Interviewer: What is the target?

Designer: A class I SAM-dependent methyltransferase from Bacillales, possibly just one domain of it.

Interviewer: And the site?

Designer: A patch of strands, with helical residues and loops alongside. Every structure and outcome here comes from computation rather than measurement.

Interviewer: The target sequence is MPQDTETERVDLTAMPYADETFDAVICSHVLEHITEDHKAMTELCRVLKPGGWSILQVPIALNFEEILEDPTVTSPQARKEHFGQDDHVRIYNRKGFVGRLEAAGFHIVLFNLAEKYGVEEANLYGLSEKDTLYIGTKKTVPAQ

The starting binder, a nanobody numbered sequentially along its chain, is EVQLVESGGGLVQAGGSLRLSCVASGITHRLILAAWYRQPPGNERDWVATIIVELLFYADSVKGRFTVSRDNAKNTLYLQMNSLEPEDTATYYCWDYYKKIWGQGTLVTVSS

The predicted pose of the binder on its target:
């Protein structure tokens, strides 16, 4: 009997969890679907414990100088034409993605798995030769 | 077919040490995104430690006592457990985050 997993999805912009609940959060290929990604990123950081970690993955256009967004593009056909997928609401560039995550409270460490382990290894993790693995932790506040 | 096989469990007195191994077999990828979990008798499986590429993360209950390392040439993940306490008694499992597979587990018993 199949289970409908979408009925168990949590609204990332308003998650029903207390601050600092989780040691780890994995958010892969979700943020490009969320109109208010800033709210979702703030919530993801909020629910992490100090010293916790996250894997944060979205499609990245490496040749873009800024994030591609247009709130007037709302139909699936227009989204496919502008963003490459009928349910995407943006295309991130690297600087923009990292910048938004840092503004939400993350410290971001980047790895290119193809460079470290070869392209065949990276493909096993769903990453292409040019893709970057984004690991987020909470920013530390220097002691005064 | 991908399999994870844990070993190194056994009976040890409190204060002792053990090193667990997790060998990935039948695969071409390394344990780049992997973790150790443990299941105490009659309880849920608890997170112990995670390795993400070169980054290491530990549960508060094991920080300073447990250390994760990886030998890429042997495709093996290690958990060095020092200063063991009876509360560390559990079946220890290796987890691969990408393939989402568990090993069969290795039992650690810490006697007082």
């Amino acid at each position: 009997m199949p289970q409908d997993t979408e009925t168990e999805r949590v609204d990332l912009t308003a998650m029903p969890y207390a601050d600092e609940t989780f040691d780890a959060v994995i958010c892969s290929h979700v943020l490009e679907h969320i109109t208010e990604d800033h709210k979702a990123m703030t919530e993801l950081c909020r629910v992490l414990k100090p010293g916790g970690w996250s894997i944060l993955q979205v499609p990245i256009a490496l040749n873009f100088e800024e994030i591609l967004e247009d709130p007037t593009v709302t139909s699936p056909q227009a989204r496919k034409e502008h963003f490459g997928q009928d349910d995407h609401v943006r295309i991130y560039n690297r600087k923009g993605f990292v910048g938004r995550l840092e503004a939400a409270g993350f410290h971001i460490v980047l790895f290119n798995l193809a460079e470290k382990y070869g392209v065949e290894e990276a493909n096993l993790y769903g990453l292409s030769e040019k893709d970057t693995l984004y690991i987020g932790t909470k920013k530390t506040v220097p002691a005064q | 077919e991908v399999q994870l096989v844990e070993s190194g469990g056994g009976l040890v007195q409190a204060g002792g040490s053990l090193r667990l191994s997790c060998v990935a077999s039948g695969i071409t990828h390394r344990l780049i995104l992997a973790a150790w979990y443990r299941q105490p008798p009659g309880n849920e499986r608890d997170w112990v430690a995670t390795i993400i590429v070169e980054l290491l993360f530990y549960a508060d209950s094991v920080k300073g006592r447990f250390t994760v390392s990886r030998d890429n040439a042997k495709n093996t993940l290690y958990l060095q457990m020092n200063s063991l306490e009876p509360e560390d008694t559990a079946t220890y499992y290796c987890w691969d985050y990408y393939k989402k597979i568990w090993g069969q587990g290795t039992l650690v018993t810490v006697s007082s």

What happens with binder Leu55 to His and Tyr97 to Phe?

Designer: Leu55, in CDR2, rests on the target's Val109, Phe111 and Ile135, and Tyr97, in CDR3, on its Ile26 and Trp53. The design scores far below the starting baseline, with no reliable pose. Polar histidine may suit that greasy patch poorly, though the pair can't be separated here.

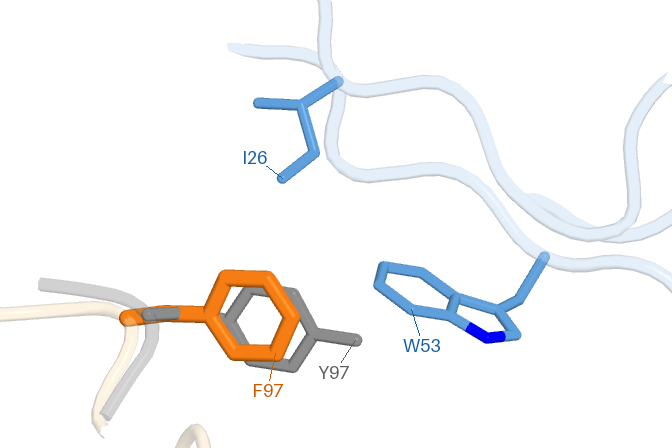
Tyr97 to Phe, overlaid on the earlier pose near target Ile26 and Trp53, with the old side chain gray, the new one orange and target residues blue. Throughout, dashed lines are the polar contacts of just the one model drawn; the text goes by what most predictions agree on, which may be fewer bonds.

Interviewer: How about Thr50 to Arg with Tyr97 to Ser?

Designer: Both original residues, Thr50 in CDR2 and Tyr97, touch target Trp53. This scores far below the baseline, and its placement is uncertain. Arginine could crowd the tryptophan, or serine could leave it uncovered.

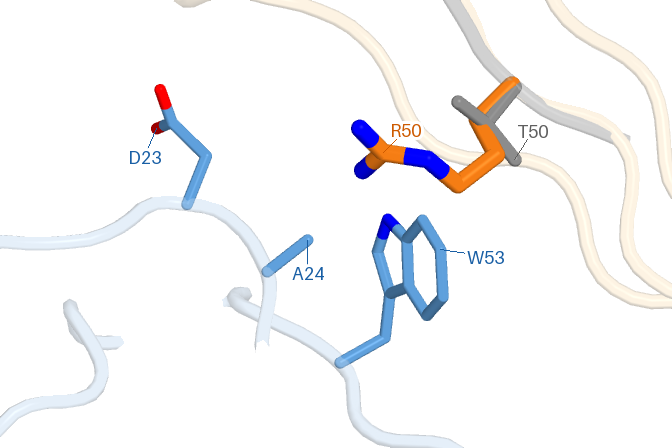
Thr50 to Arg, overlaid on the earlier pose near target Asp23, Ala24 and Trp53.

Interviewer: And Arg30 to His with Thr50 to Ser?

Designer: Arg30, in CDR1, lies against target Tyr117, forms a salt bridge with Glu121, and makes backbone hydrogen bonds to Glu121 and Tyr125. Thr50 touches target Trp53. The pair scores above the baseline and replaces it. His30 keeps packing and a backbone bond with Glu121, while Ser50 only grazes Trp53. The salt bridge appears dispensable, but these reduced contacts don't explain the gain.

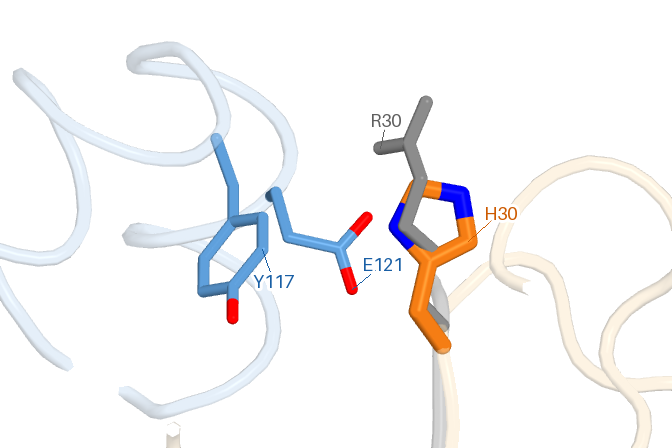
Arg30 to His beside target Tyr117 and Glu121.

Interviewer: What does Leu31 to Ile do?

Designer: This CDR1 leucine just brushes target Tyr125. The design scores below the baseline. Ile31 has no lasting contact, and neighboring Ile32 loses its packing on target Glu121 and backbone bond to Tyr125, although it and His30 gain other contacts. Branching near the backbone may shift the loop.

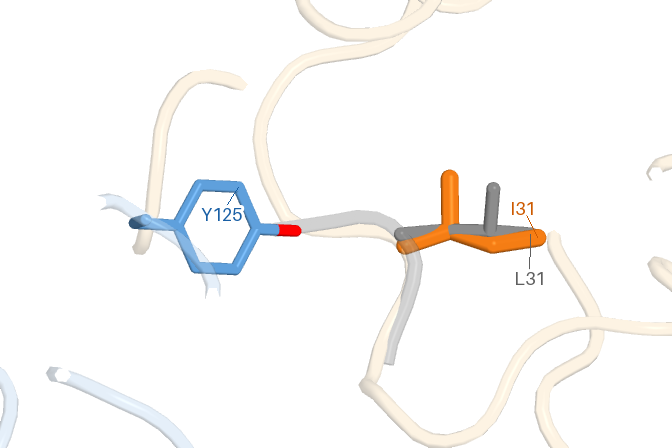
Leu31 to Ile near target Tyr125.

Interviewer: What about Ala34 to Val?

Designer: Ala34, also in CDR1, makes no consistent contact with the target. The result is about level with the baseline, which stays. Valine doesn't engage the target either, and nearby gains and losses seem to cancel.

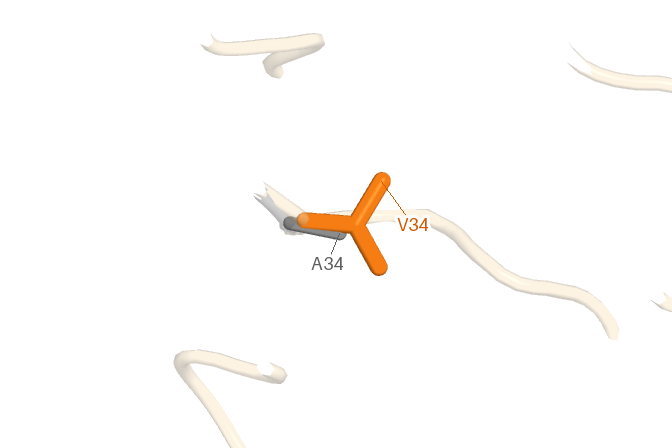
Ala34 to Val, with no target residue close enough to draw.

Interviewer: And Ile52 to Phe?

Designer: Ile52, in CDR2, sits against target Trp53 and Ile135. With phenylalanine the design scores far below the baseline and has no dependable pose. Both side chains are hydrophobic, so the likely trouble is a ring too bulky for the space.

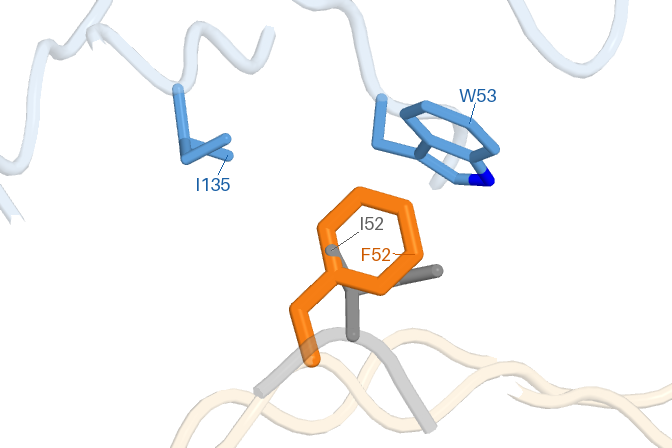
Ile52 to Phe beside target Trp53 and Ile135.

Interviewer: How do Val53 to Ile and Phe57 to Ser fare together?

Designer: Both are in CDR2. The binder's Val53 touches target Phe111, Leu113 and Lys116, while Phe57 covers target Trp53 and Thr137. The design falls far below the baseline, without a convincing pose. Serine probably gives up useful hydrophobic cover, though isoleucine might also crowd its neighbors.

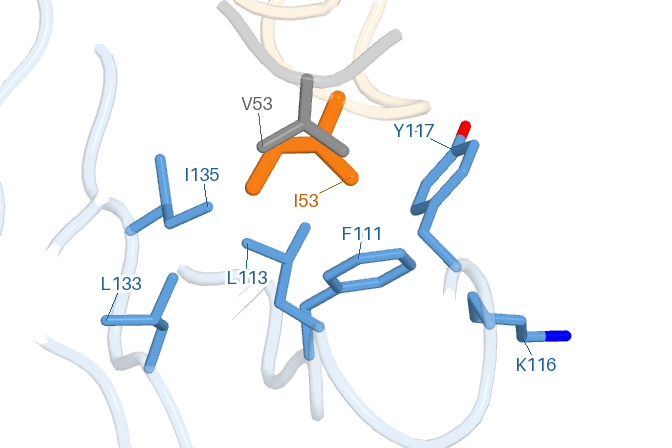
Val53 to Ile among target residues including Phe111, Leu113 and Lys116.

Interviewer: What of Leu33 to Gly with Tyr97 to Phe?

Designer: In this baseline, CDR1's Leu33 contacts target Ile55 and Tyr125, and Tyr97 contacts Trp53. The combination scores far below it, and no trustworthy pose emerges. Glycine could leave a cavity and loosen the loop, but neither mutation is tested alone.

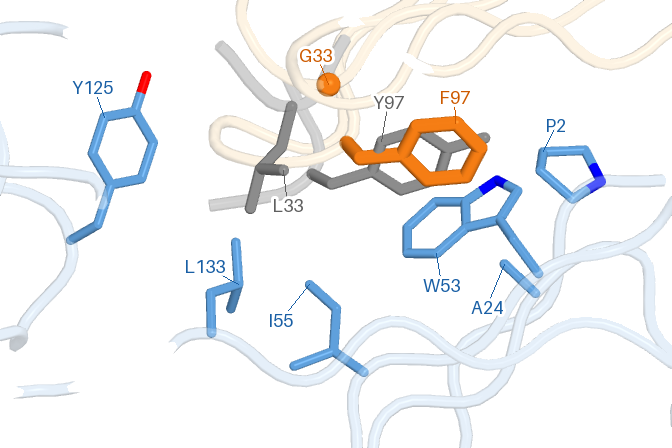
Leu33 to Gly and Tyr97 to Phe near target residues including Trp53, Ile55 and Tyr125.

Interviewer: And Leu55 to Ser?

Designer: Leu55 still lies on target Val109, Phe111 and Ile135. This single mutation scores far below the baseline, leaving the pose unresolved. Together with the histidine design, it suggests that the patch needs a nonpolar partner.

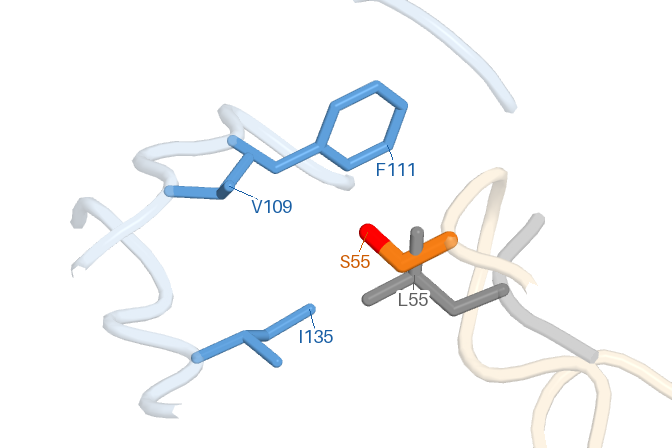
Leu55 to Ser beside target Val109, Phe111 and Ile135.

Interviewer: What happens with Phe57 to Met and Tyr97 to Phe?

Designer: Both old rings touch target Trp53, and Phe57 also meets Thr137. This design scores above the baseline and is carried forward. Met57 keeps both contacts and adds target Gly51, while Phe97 holds Trp53 and adds Ala24. Flexible methionine and a ring without its hydroxyl may fit more closely, though I can't divide the credit. The earlier drops involving Phe97 now seem more likely due to its partner mutations.

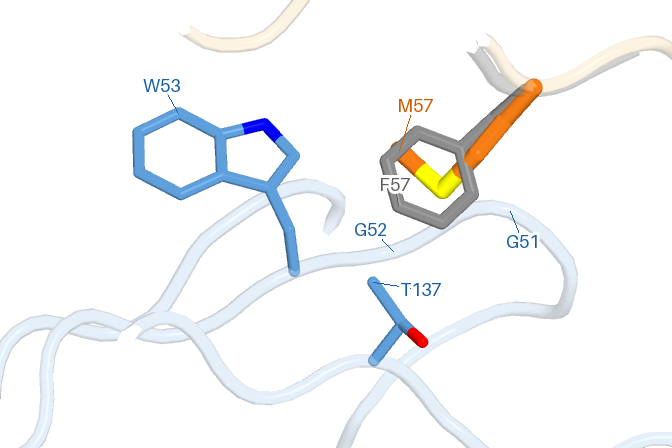
Phe57 to Met near target Gly51, Gly52, Trp53 and Thr137, with the old binder overlaid on the new pose.

Interviewer: How about Leu33 to Phe?

Designer: Leu33 now touches target Trp53 and Tyr125. Phenylalanine scores above the baseline, so this becomes the new one. The ring retains both contacts and reaches target Leu133, and binder Val53 regains a contact with Lys116. It probably fills a hydrophobic space that leucine only partly occupies and glycine would leave empty.

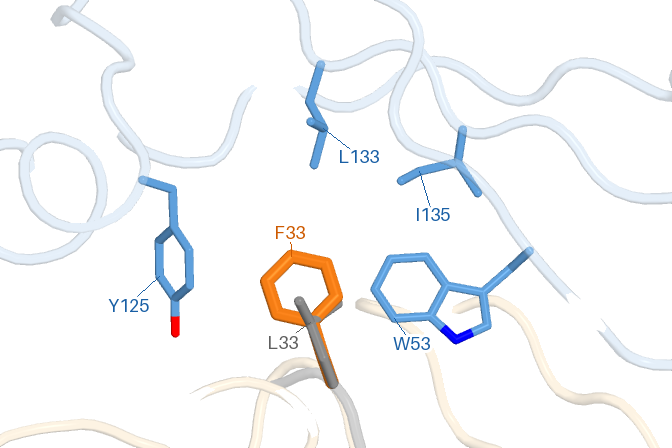
Leu33 to Phe among target Trp53, Tyr125, Leu133 and Ile135.

Interviewer: And Tyr98 to Met?

Designer: Tyr98, in CDR3, leans on target Leu124 and Tyr125. The design roughly ties with the baseline, so tyrosine stays. Met98 keeps only Tyr125, but binder His29 picks up Leu124, which may compensate.

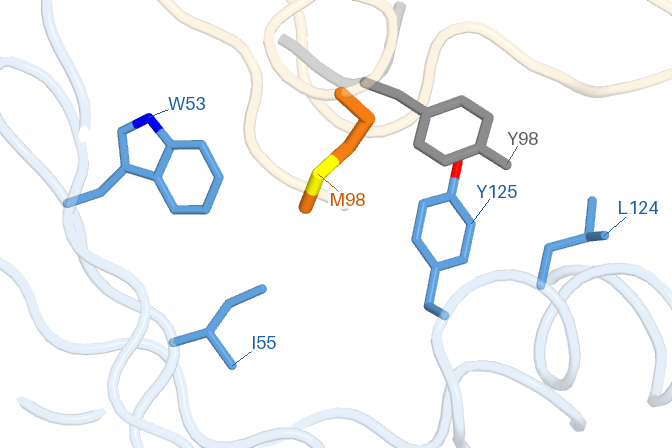
Tyr98 to Met near target Trp53, Ile55, Leu124 and Tyr125.

Interviewer: What do His30 to Asp and Glu54 to Lys do?

Designer: His30 touches target Tyr117 and Glu121, hydrogen bonding to the latter. Glu54, in CDR2, rests on target Phe111 and forms a salt bridge with Lys116. The design lands far below the baseline, with no well-defined pose. Each mutation would put like charges together, Asp30 by Glu121 and Lys54 by Lys116, so either could be responsible.

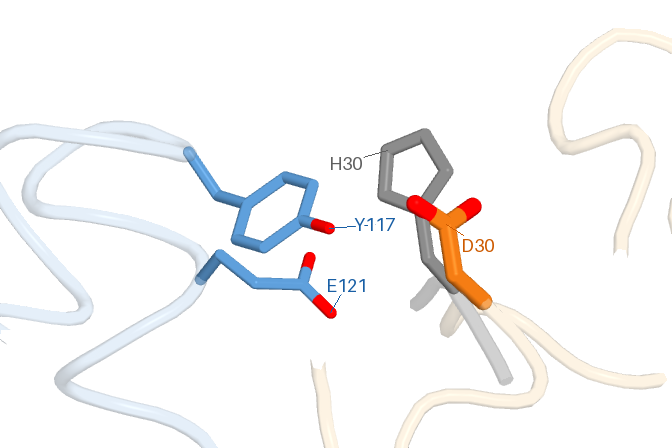
His30 to Asp beside target Tyr117 and Glu121.

Interviewer: And Val53 to Glu with Glu54 to Tyr?

Designer: Val53 nestles against target Phe111, Leu113 and Lys116, and Glu54 meets Phe111 and pairs with Lys116. This scores far below the baseline. Glu53 takes over the salt bridge and hydrogen bonds to target Tyr117 but loses Leu113, while Tyr54 touches only Val109. Phe33 also loses target Leu133, and Met57 loses Trp53. Moving the charge apparently costs more in packing than the new bond repays.

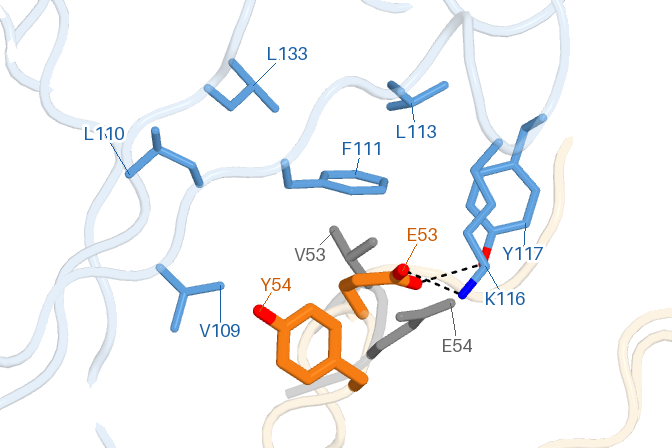
Val53 to Glu and Glu54 to Tyr near target residues including Val109, Phe111, Leu113, Lys116 and Tyr117.

Interviewer: What about Leu56 to Pro with Phe97 to Tyr?

Designer: Leu56, in CDR2, has no stable target contact, and Phe97 touches target Ala24 and Trp53. The design scores below the baseline. Pro56 stays off the target, Tyr97 loses Ala24, and binder Val53 loses Lys116. The hydroxyl may fit less well, or proline may distort CDR2.

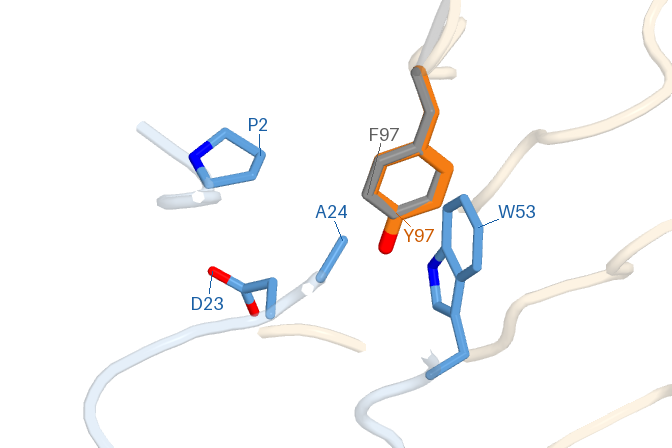
Phe97 to Tyr near target Pro2, Asp23, Ala24 and Trp53.

Interviewer: Which design is best overall?

Designer: The one combining Arg30 to His, Leu33 to Phe, Thr50 to Ser, Phe57 to Met and Tyr97 to Phe. It scores far above the start, with a confidently predicted interface.

Its sequence is EVQLVESGGGLVQAGGSLRLSCVASGITHHLIFAAWYRQPPGNERDWVASIIVELLMYADSVKGRFTVSRDNAKNTLYLQMNSLEPEDTATYYCWDFYKKIWGQGTLVTVSS

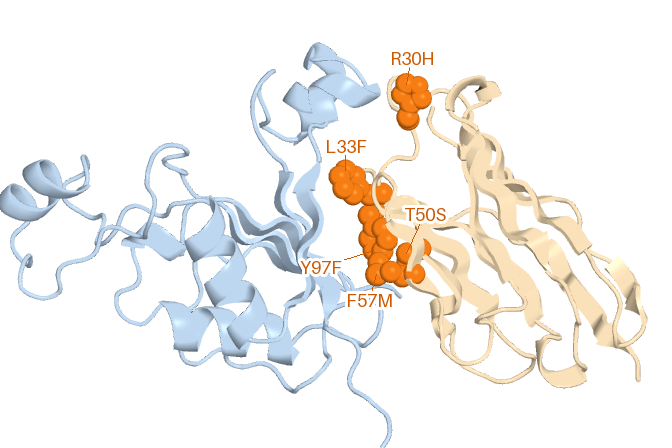
The whole final complex, with the target pale blue, the binder pale orange and side chains that differ from the start as orange spheres.

Interviewer: So what does this target want from a binder?

Designer: The predictions favor close hydrophobic packing around target Trp53, supplied by the binder's Phe33, Ile52, Met57 and Phe97. Position 33 benefits from an aromatic ring, whereas 52 prefers the smaller isoleucine. Leucine is favored over polar replacements at 55, although it isn't among the final model's main contacts.

Toward the helical side, they favor nonpolar Ile32 and Val53 against target Leu113, an acidic residue at 54 facing Lys116, and histidine at 30 hydrogen bonding to Glu121. The binder's framework also contributes, with Arg70 and Asn72 bonding to target Tyr117 and Tyr37 to Asp23, though these positions are never varied. Positions 34 and 98 tolerate the replacements tried.

Avoid a bulky ring at 52, serine at 55 and isoleucine at 31. On the weaker evidence of paired mutations, also avoid tiny side chains at 33, 57 and 97, charge at 50 or 53, and like charges facing the target's Lys116 or Glu121.